A nanobody against a RelE/StbE family toxin

The surface covered by this nanobody consisted mostly of loops, along with some strand and a little helix. It belonged to a bacterial addiction module toxin of the RelE/StbE family.

The target sequence: MLQIHFSKQFKKDYKKILKNKKVLKRLQEVISILAQNKELDKNCYPHFLKGKYQKYQECHVLPDLLLIYRIDNNKLILYLIRISSHSEIFE

The starting nanobody: QVQLQESGGGLVQPGGSLRLSCAASGSISSFYYNGWYRQAPGKQRELVAAIFSDGITYYADSVKGRFTISRDNAKNTVYLQMNSLKPEDTAVYYCTARESGVLPSYWGQGTQVTVSS

Predicted complex (target, then binder):
Amino acid sequence: MLQIHFSKQFKKDYKKILKNKKVLKRLQEVISILAQNKELDKNCYPHFLKGKYQKYQECHVLPDLLLIYRIDNNKLILYLIRISSHSEIFE
Amino acid sequence: QVQLQESGGGLVQPGGSLRLSCAASGSISSFYYNGWYRQAPGKQRELVAAIFSDGITYYADSVKGRFTISRDNAKNTVYLQMNSLKPEDTAVYYCTARESGVLPSYWGQGTQVTVSS
């Protein structure tokens, strides 16, 4: 079981999601799988980011909802970096 | 750099059909995700339909059964077939694409769809 660390930005992003119980439930399912250090289902399309973000991974919690995270296998920490819609993350 | 260009928008009566096209300047085989979004005046941009490279699709509840997204790798084009159009479908429609690990996403400039009698 990985320890979970929430970034400042993730906490801000998360507040916007709290109002939608179905979205929150799905996000919690994805986080739970990651915290167990298990592979996500292929329908999340997990992948590593390139360039300056190459230590981070991204997956689809929903088709338009993207989670950016990092796993430190040495420290056993799951870092939750951002959760936002496709249009909001890249604006 | 990849450019996306929408076409096929226009004015159509309720119940009519339109087919939107999103042509890419390069090969679409590098995209794991293609999406169609729409934005009505005064509203936030919303996801309408998406297709992943393995063929899995998603549709917003408001368009299920009426809209179909598809990819044609040979033509480097993504389509949105819109049937049984309603006034509520009036918006600017944008296509988007993601390459694995690449930020930011690619976006087109948008095409207007107007559904009015």

Every structure and outcome here came from model predictions, so experiments might tell a different story. Numbering runs sequentially along each chain rather than by an antibody scheme. All mutations were in the binder, and each candidate was built on the running best and compared with it.

The first candidate changed I to K at position 56, in CDR2, where isoleucine only grazed the target's Y45. It was predicted to bind better and became the running best. The lysine lay against the target's N43 and hydrogen bonded to it, suggesting that a longer, polar side chain reached a partner that isoleucine could not.

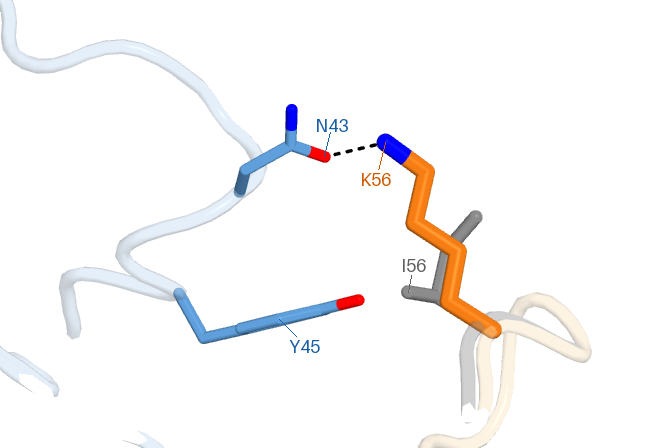
I to K at position 56 near target N43 and Y45, with the old side chain gray, the new one orange and target residues blue. Here and below, any dashes link polar atoms that lie close in one sampled model; a bond that most other predictions lack is treated as absent in the text.

Next came R to S at position 98 and S to H at position 100, both in CDR3. The arginine had formed a salt bridge with target E58 and rested on H86, while the serine brushed H47 and K50. The modelled interaction got far weaker. No reliable binding arrangement emerged, so the lost charge pair was only a suspect.

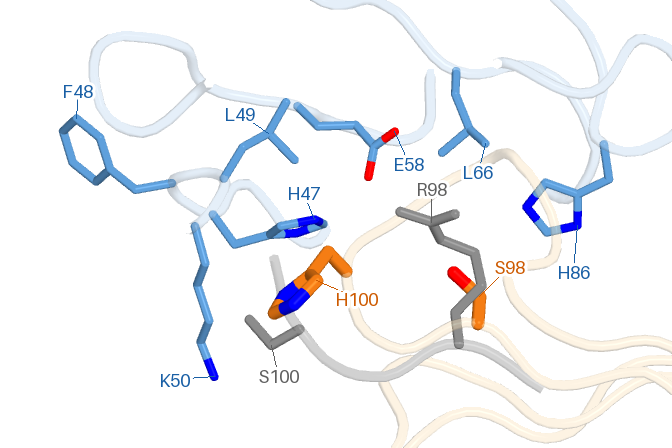
S98 and H100 overlaid on the earlier pose, near target H47, K50, E58 and H86.

Another candidate combined Y to H at position 33 with R to M at position 98, the partner of target E58. In CDR1, the tyrosine had contacted target H60 and H86 and hydrogen bonded to the backbone of P63. This pair underperformed badly in silico and could not be placed with confidence. Methionine offered length without charge, which may have mattered, although neither mutation was isolated.

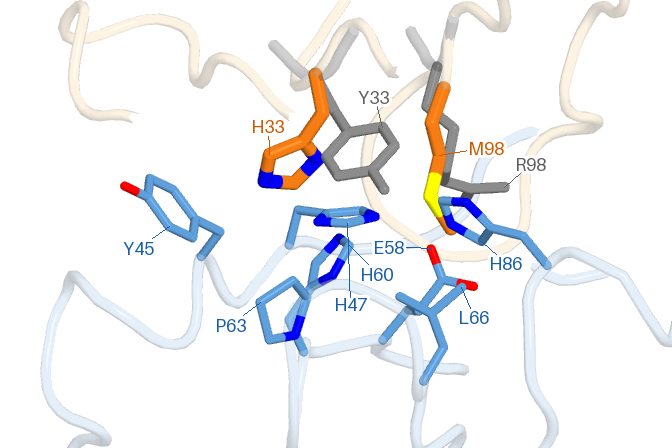
H33 and M98 overlaid on the earlier pose, near target E58, H60, P63 and H86.

F to L at position 52 was then paired with G to D at position 101. The CDR2 phenylalanine had leaned on target Y45 and H60, and the CDR3 glycine shared a backbone hydrogen bond with target K50. Predicted binding was much worse, and the pose was uncertain. Either losing the ring or crowding the glycine's site could have been responsible.

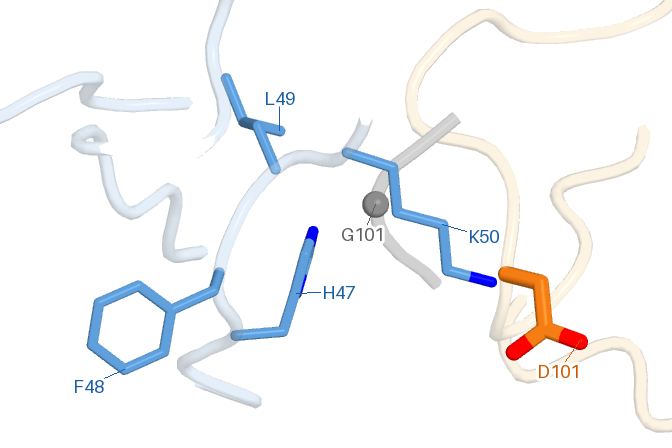
G to D at position 101, overlaid on the earlier pose beside target H47 through K50.

Y to R at position 33 replaced only the ring that met target H60, P63 and H86. The candidate underperformed in silico. Arginine kept those contacts and added a salt bridge to target D64 and a hydrogen bond to H86, while the binder's framework Y37 lost its own bond to H86. Perhaps the new pairings did not repay the cost of partly burying a charge.

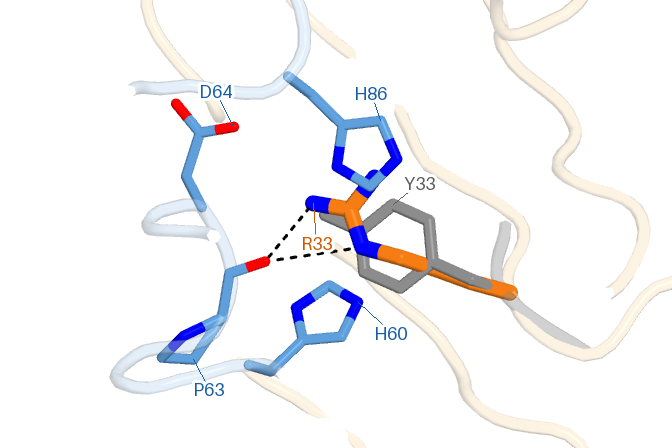
Y to R at position 33, among target H60, P63, D64 and H86.

The same tyrosine changed again, Y to W at position 33, alongside P to R at position 104, a CDR3 residue that skimmed target F90. Together they were expected to hurt. Both new residues kept the old contacts, and the binder's R98 gained one with target L66, so the contacts did not explain the decline.

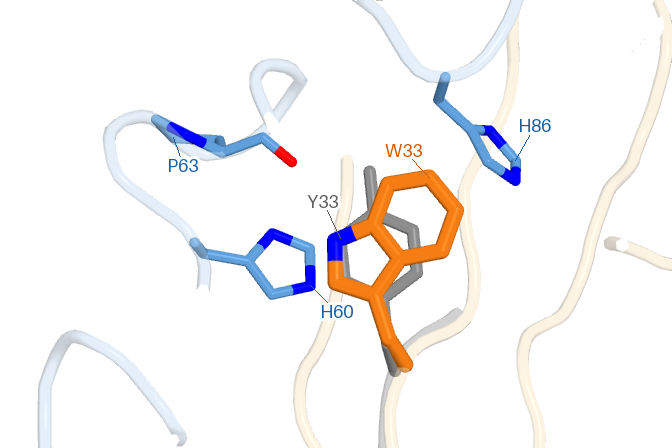
Y to W at position 33, with target H60, P63 and H86.

S to N at position 105 enlarged a CDR3 residue that scarcely reached target H86. The modelled interaction got weaker, even though asparagine now pressed against H86 and hydrogen bonded to it. An amide gives up bonds to water on entering an interface, and that trade may have been unfavorable.

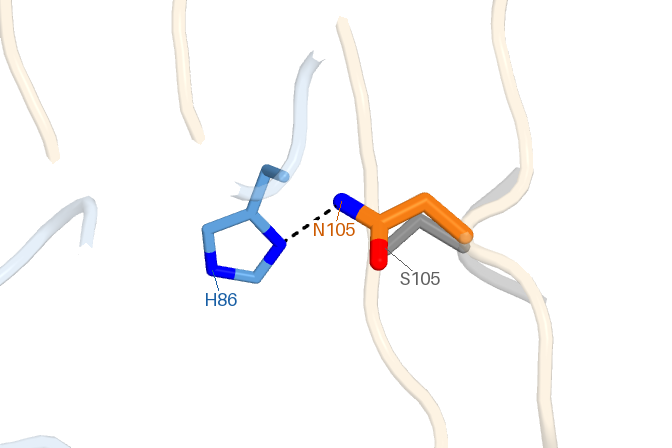
S to N at position 105, beside target H86.

F to P at position 52 exchanged the ring lying on target Y45 and H60. This candidate was predicted to bind far worse and had no dependable pose. Proline removed aromatic surface and restricted the backbone, either of which might have unsettled CDR2.

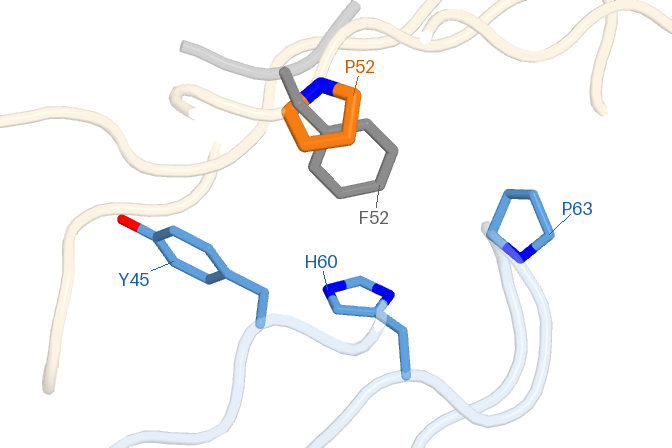
F to P at position 52, near target Y45, H60 and P63.

Then came G to F at position 101 and P to V at position 104, at the backbone link to target K50 and the light contact with F90, respectively. The pair was expected to hurt greatly. With no trustworthy pose to inspect, one guess was that CDR3 needed glycine's small size or backbone freedom.

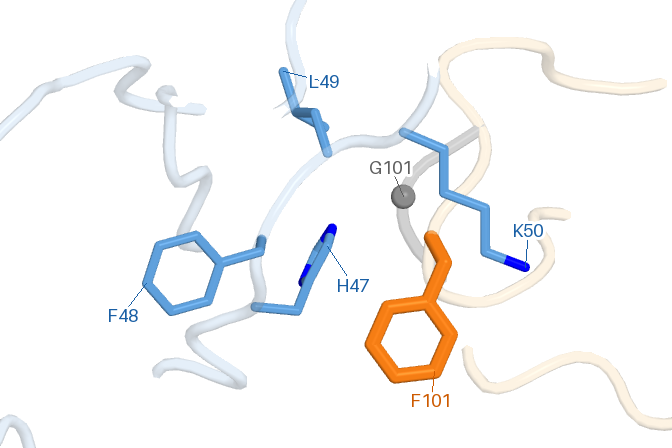
G to F at position 101, alongside target H47 through K50.

Y to L at position 58 arrived with L to I at position 103. The CDR2 tyrosine had covered target P63, and the CDR3 leucine touched L49 and F90. The modelled interaction became much weaker. Position 58 still met P63, but isoleucine kept only L49. Its earlier branching may have fitted this hydrophobic patch poorly, though losing the tyrosine could also have counted.

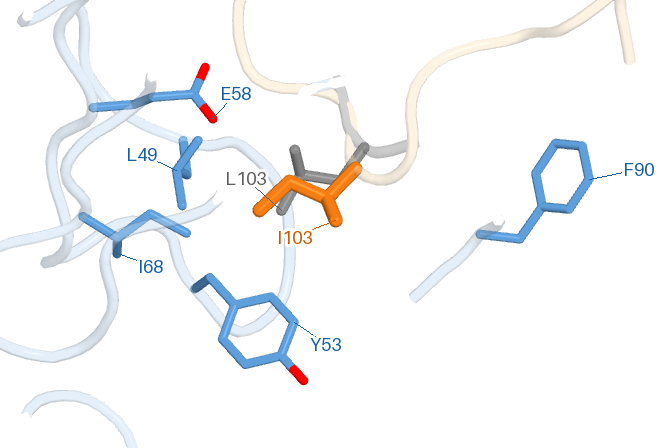
L to I at position 103, among target L49, Y53, I68 and F90.

The running best, still carrying only K56 as a change, next received S to L at position 100 and S to V at position 105. The first serine had brushed target H47 and K50, the second H86. This candidate outperformed it in silico, and both mutations were kept. Leucine settled on target H47 and valine on H86 and F90. The binder's R98 also gained a hydrogen bond to H86, while its Y32 lost contact with target Y45. Added nonpolar packing probably helped, but the credit belonged to the pair.

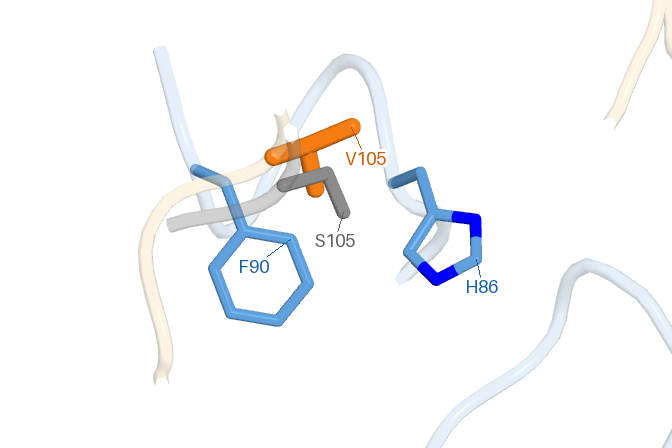
S to V at position 105, with target H86 and F90.

G to E at position 101 and V to Q at position 105 followed, altering the glycine bonded to target K50 and the valine on H86 and F90. Predicted binding fell sharply, leaving no convincing pose. A nearby lysine was apparently no guarantee that an acid would fit, although glutamine may have contributed to the loss.

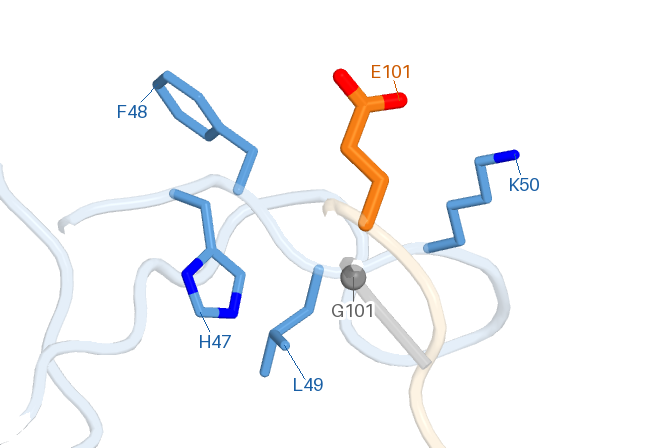
G to E at position 101, next to target H47 through K50.

L to E at position 103 changed a side chain now nestled against target L49, Y53 and F90. It underperformed by a wide margin in silico. Glutamate retained only Y53, most likely because a charge was poorly suited to such greasy surroundings.

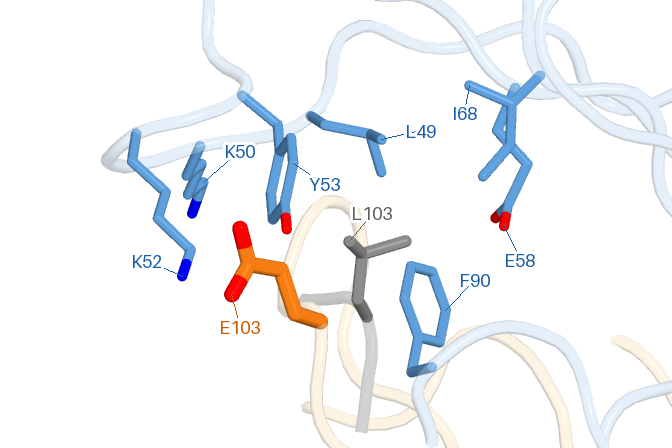
L to E at position 103, near target L49, Y53, E58 and F90.

Another candidate took that leucine, L to M at position 103, and added P to Y at position 104, where proline by then had no consistent target contact. The modelled interaction got stronger, making this the running best. Methionine preserved the contacts with target L49, Y53 and F90, and tyrosine just grazed F90. The contacts explained little, but a more adaptable side chain or a freer loop might have improved the fit.

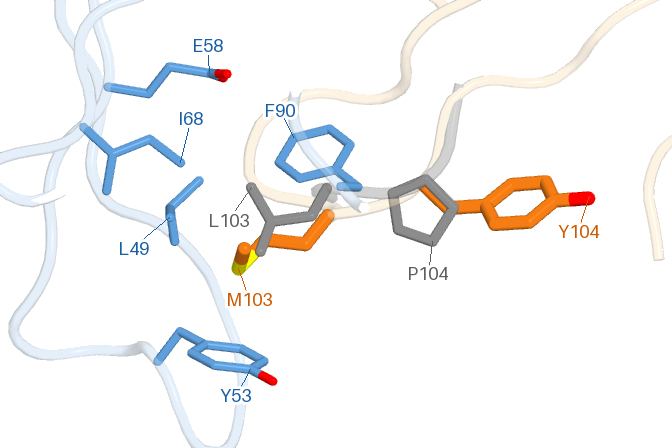
L to M at position 103 and P to Y at position 104, with target L49, Y53 and F90.

R to H at position 98 replaced the arginine that paired with target E58, hydrogen bonded to H86 and lay against H86 and F90. The candidate was predicted to bind worse. Histidine kept the packing but lost both polar links. That apparently outweighed gains elsewhere, a hydrogen bond from binder K56 to target N43 and a contact from binder W107 to target S87.

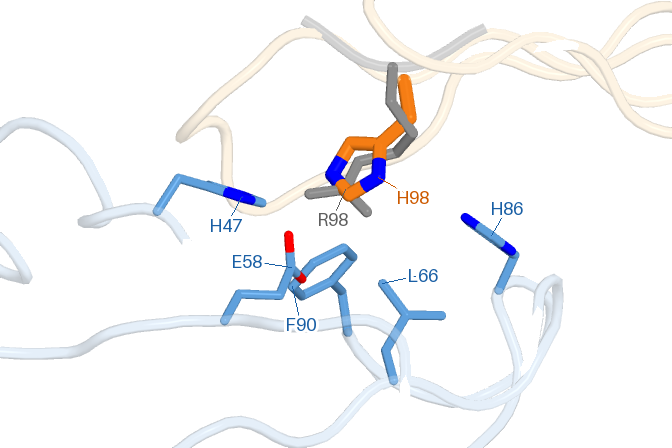
R to H at position 98, near target E58, H86 and F90.

D to E at position 54 was combined with G to Y at position 101. The CDR2 aspartate had touched and hydrogen bonded to target Y45, and the glycine held the backbone of K50. The modelled interaction was far weaker. Those contacts all survived, and tyrosine added packing on target H47 and K50, so the cause was unclear, with loop strain one possibility.

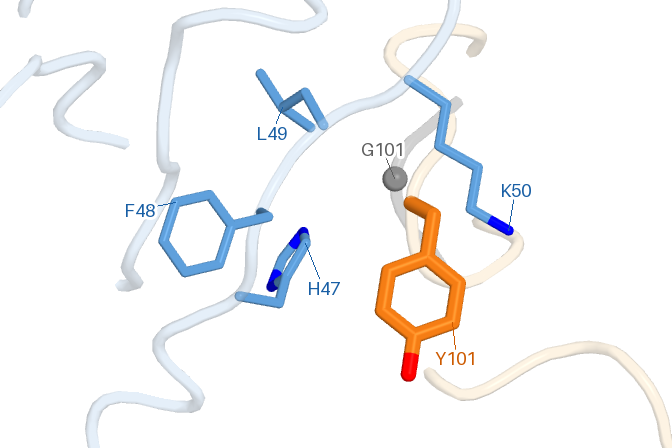
G to Y at position 101, beside target H47 through K50.

The best design overall carried K56, L100, M103, Y104 and V105. It had a confidently modelled interface and was predicted to bind far better than the starting nanobody.

Its sequence: QVQLQESGGGLVQPGGSLRLSCAASGSISSFYYNGWYRQAPGKQRELVAAIFSDGKTYYADSVKGRFTISRDNAKNTVYLQMNSLKPEDTAVYYCTARELGVMYVYWGQGTQVTVSS

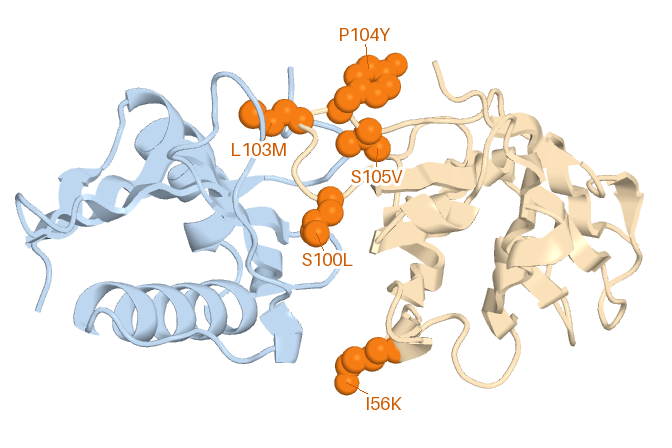
The final complex, with the target pale blue, the binder pale orange and the changed side chains as orange spheres.

So what did this target want from a binder? In CDR3, the predictions favored arginine at 98 for target E58 and H86, glycine at 101 against the backbone of K50, and methionine or leucine at 103 for L49, Y53 and F90. They also favored nonpolar side chains at 100 and 105, taken together, for target H47, H86 and F90. Elsewhere they preferred tyrosine at 33 and phenylalanine at 52 around target H60, and lysine at 56 near N43. The binder's Y32, Y37, L47 and W107 supplied contacts too, but were never varied.

The predictions argued against an acid at 103, proline at 52, arginine at 33, asparagine at 105 and giving up the salt bridge at 98. Every candidate that replaced glycine 101 fared far worse in silico, though each carried a second mutation. Extra contacts alone were a poor guide, since several candidates gained them and were still predicted to bind worse.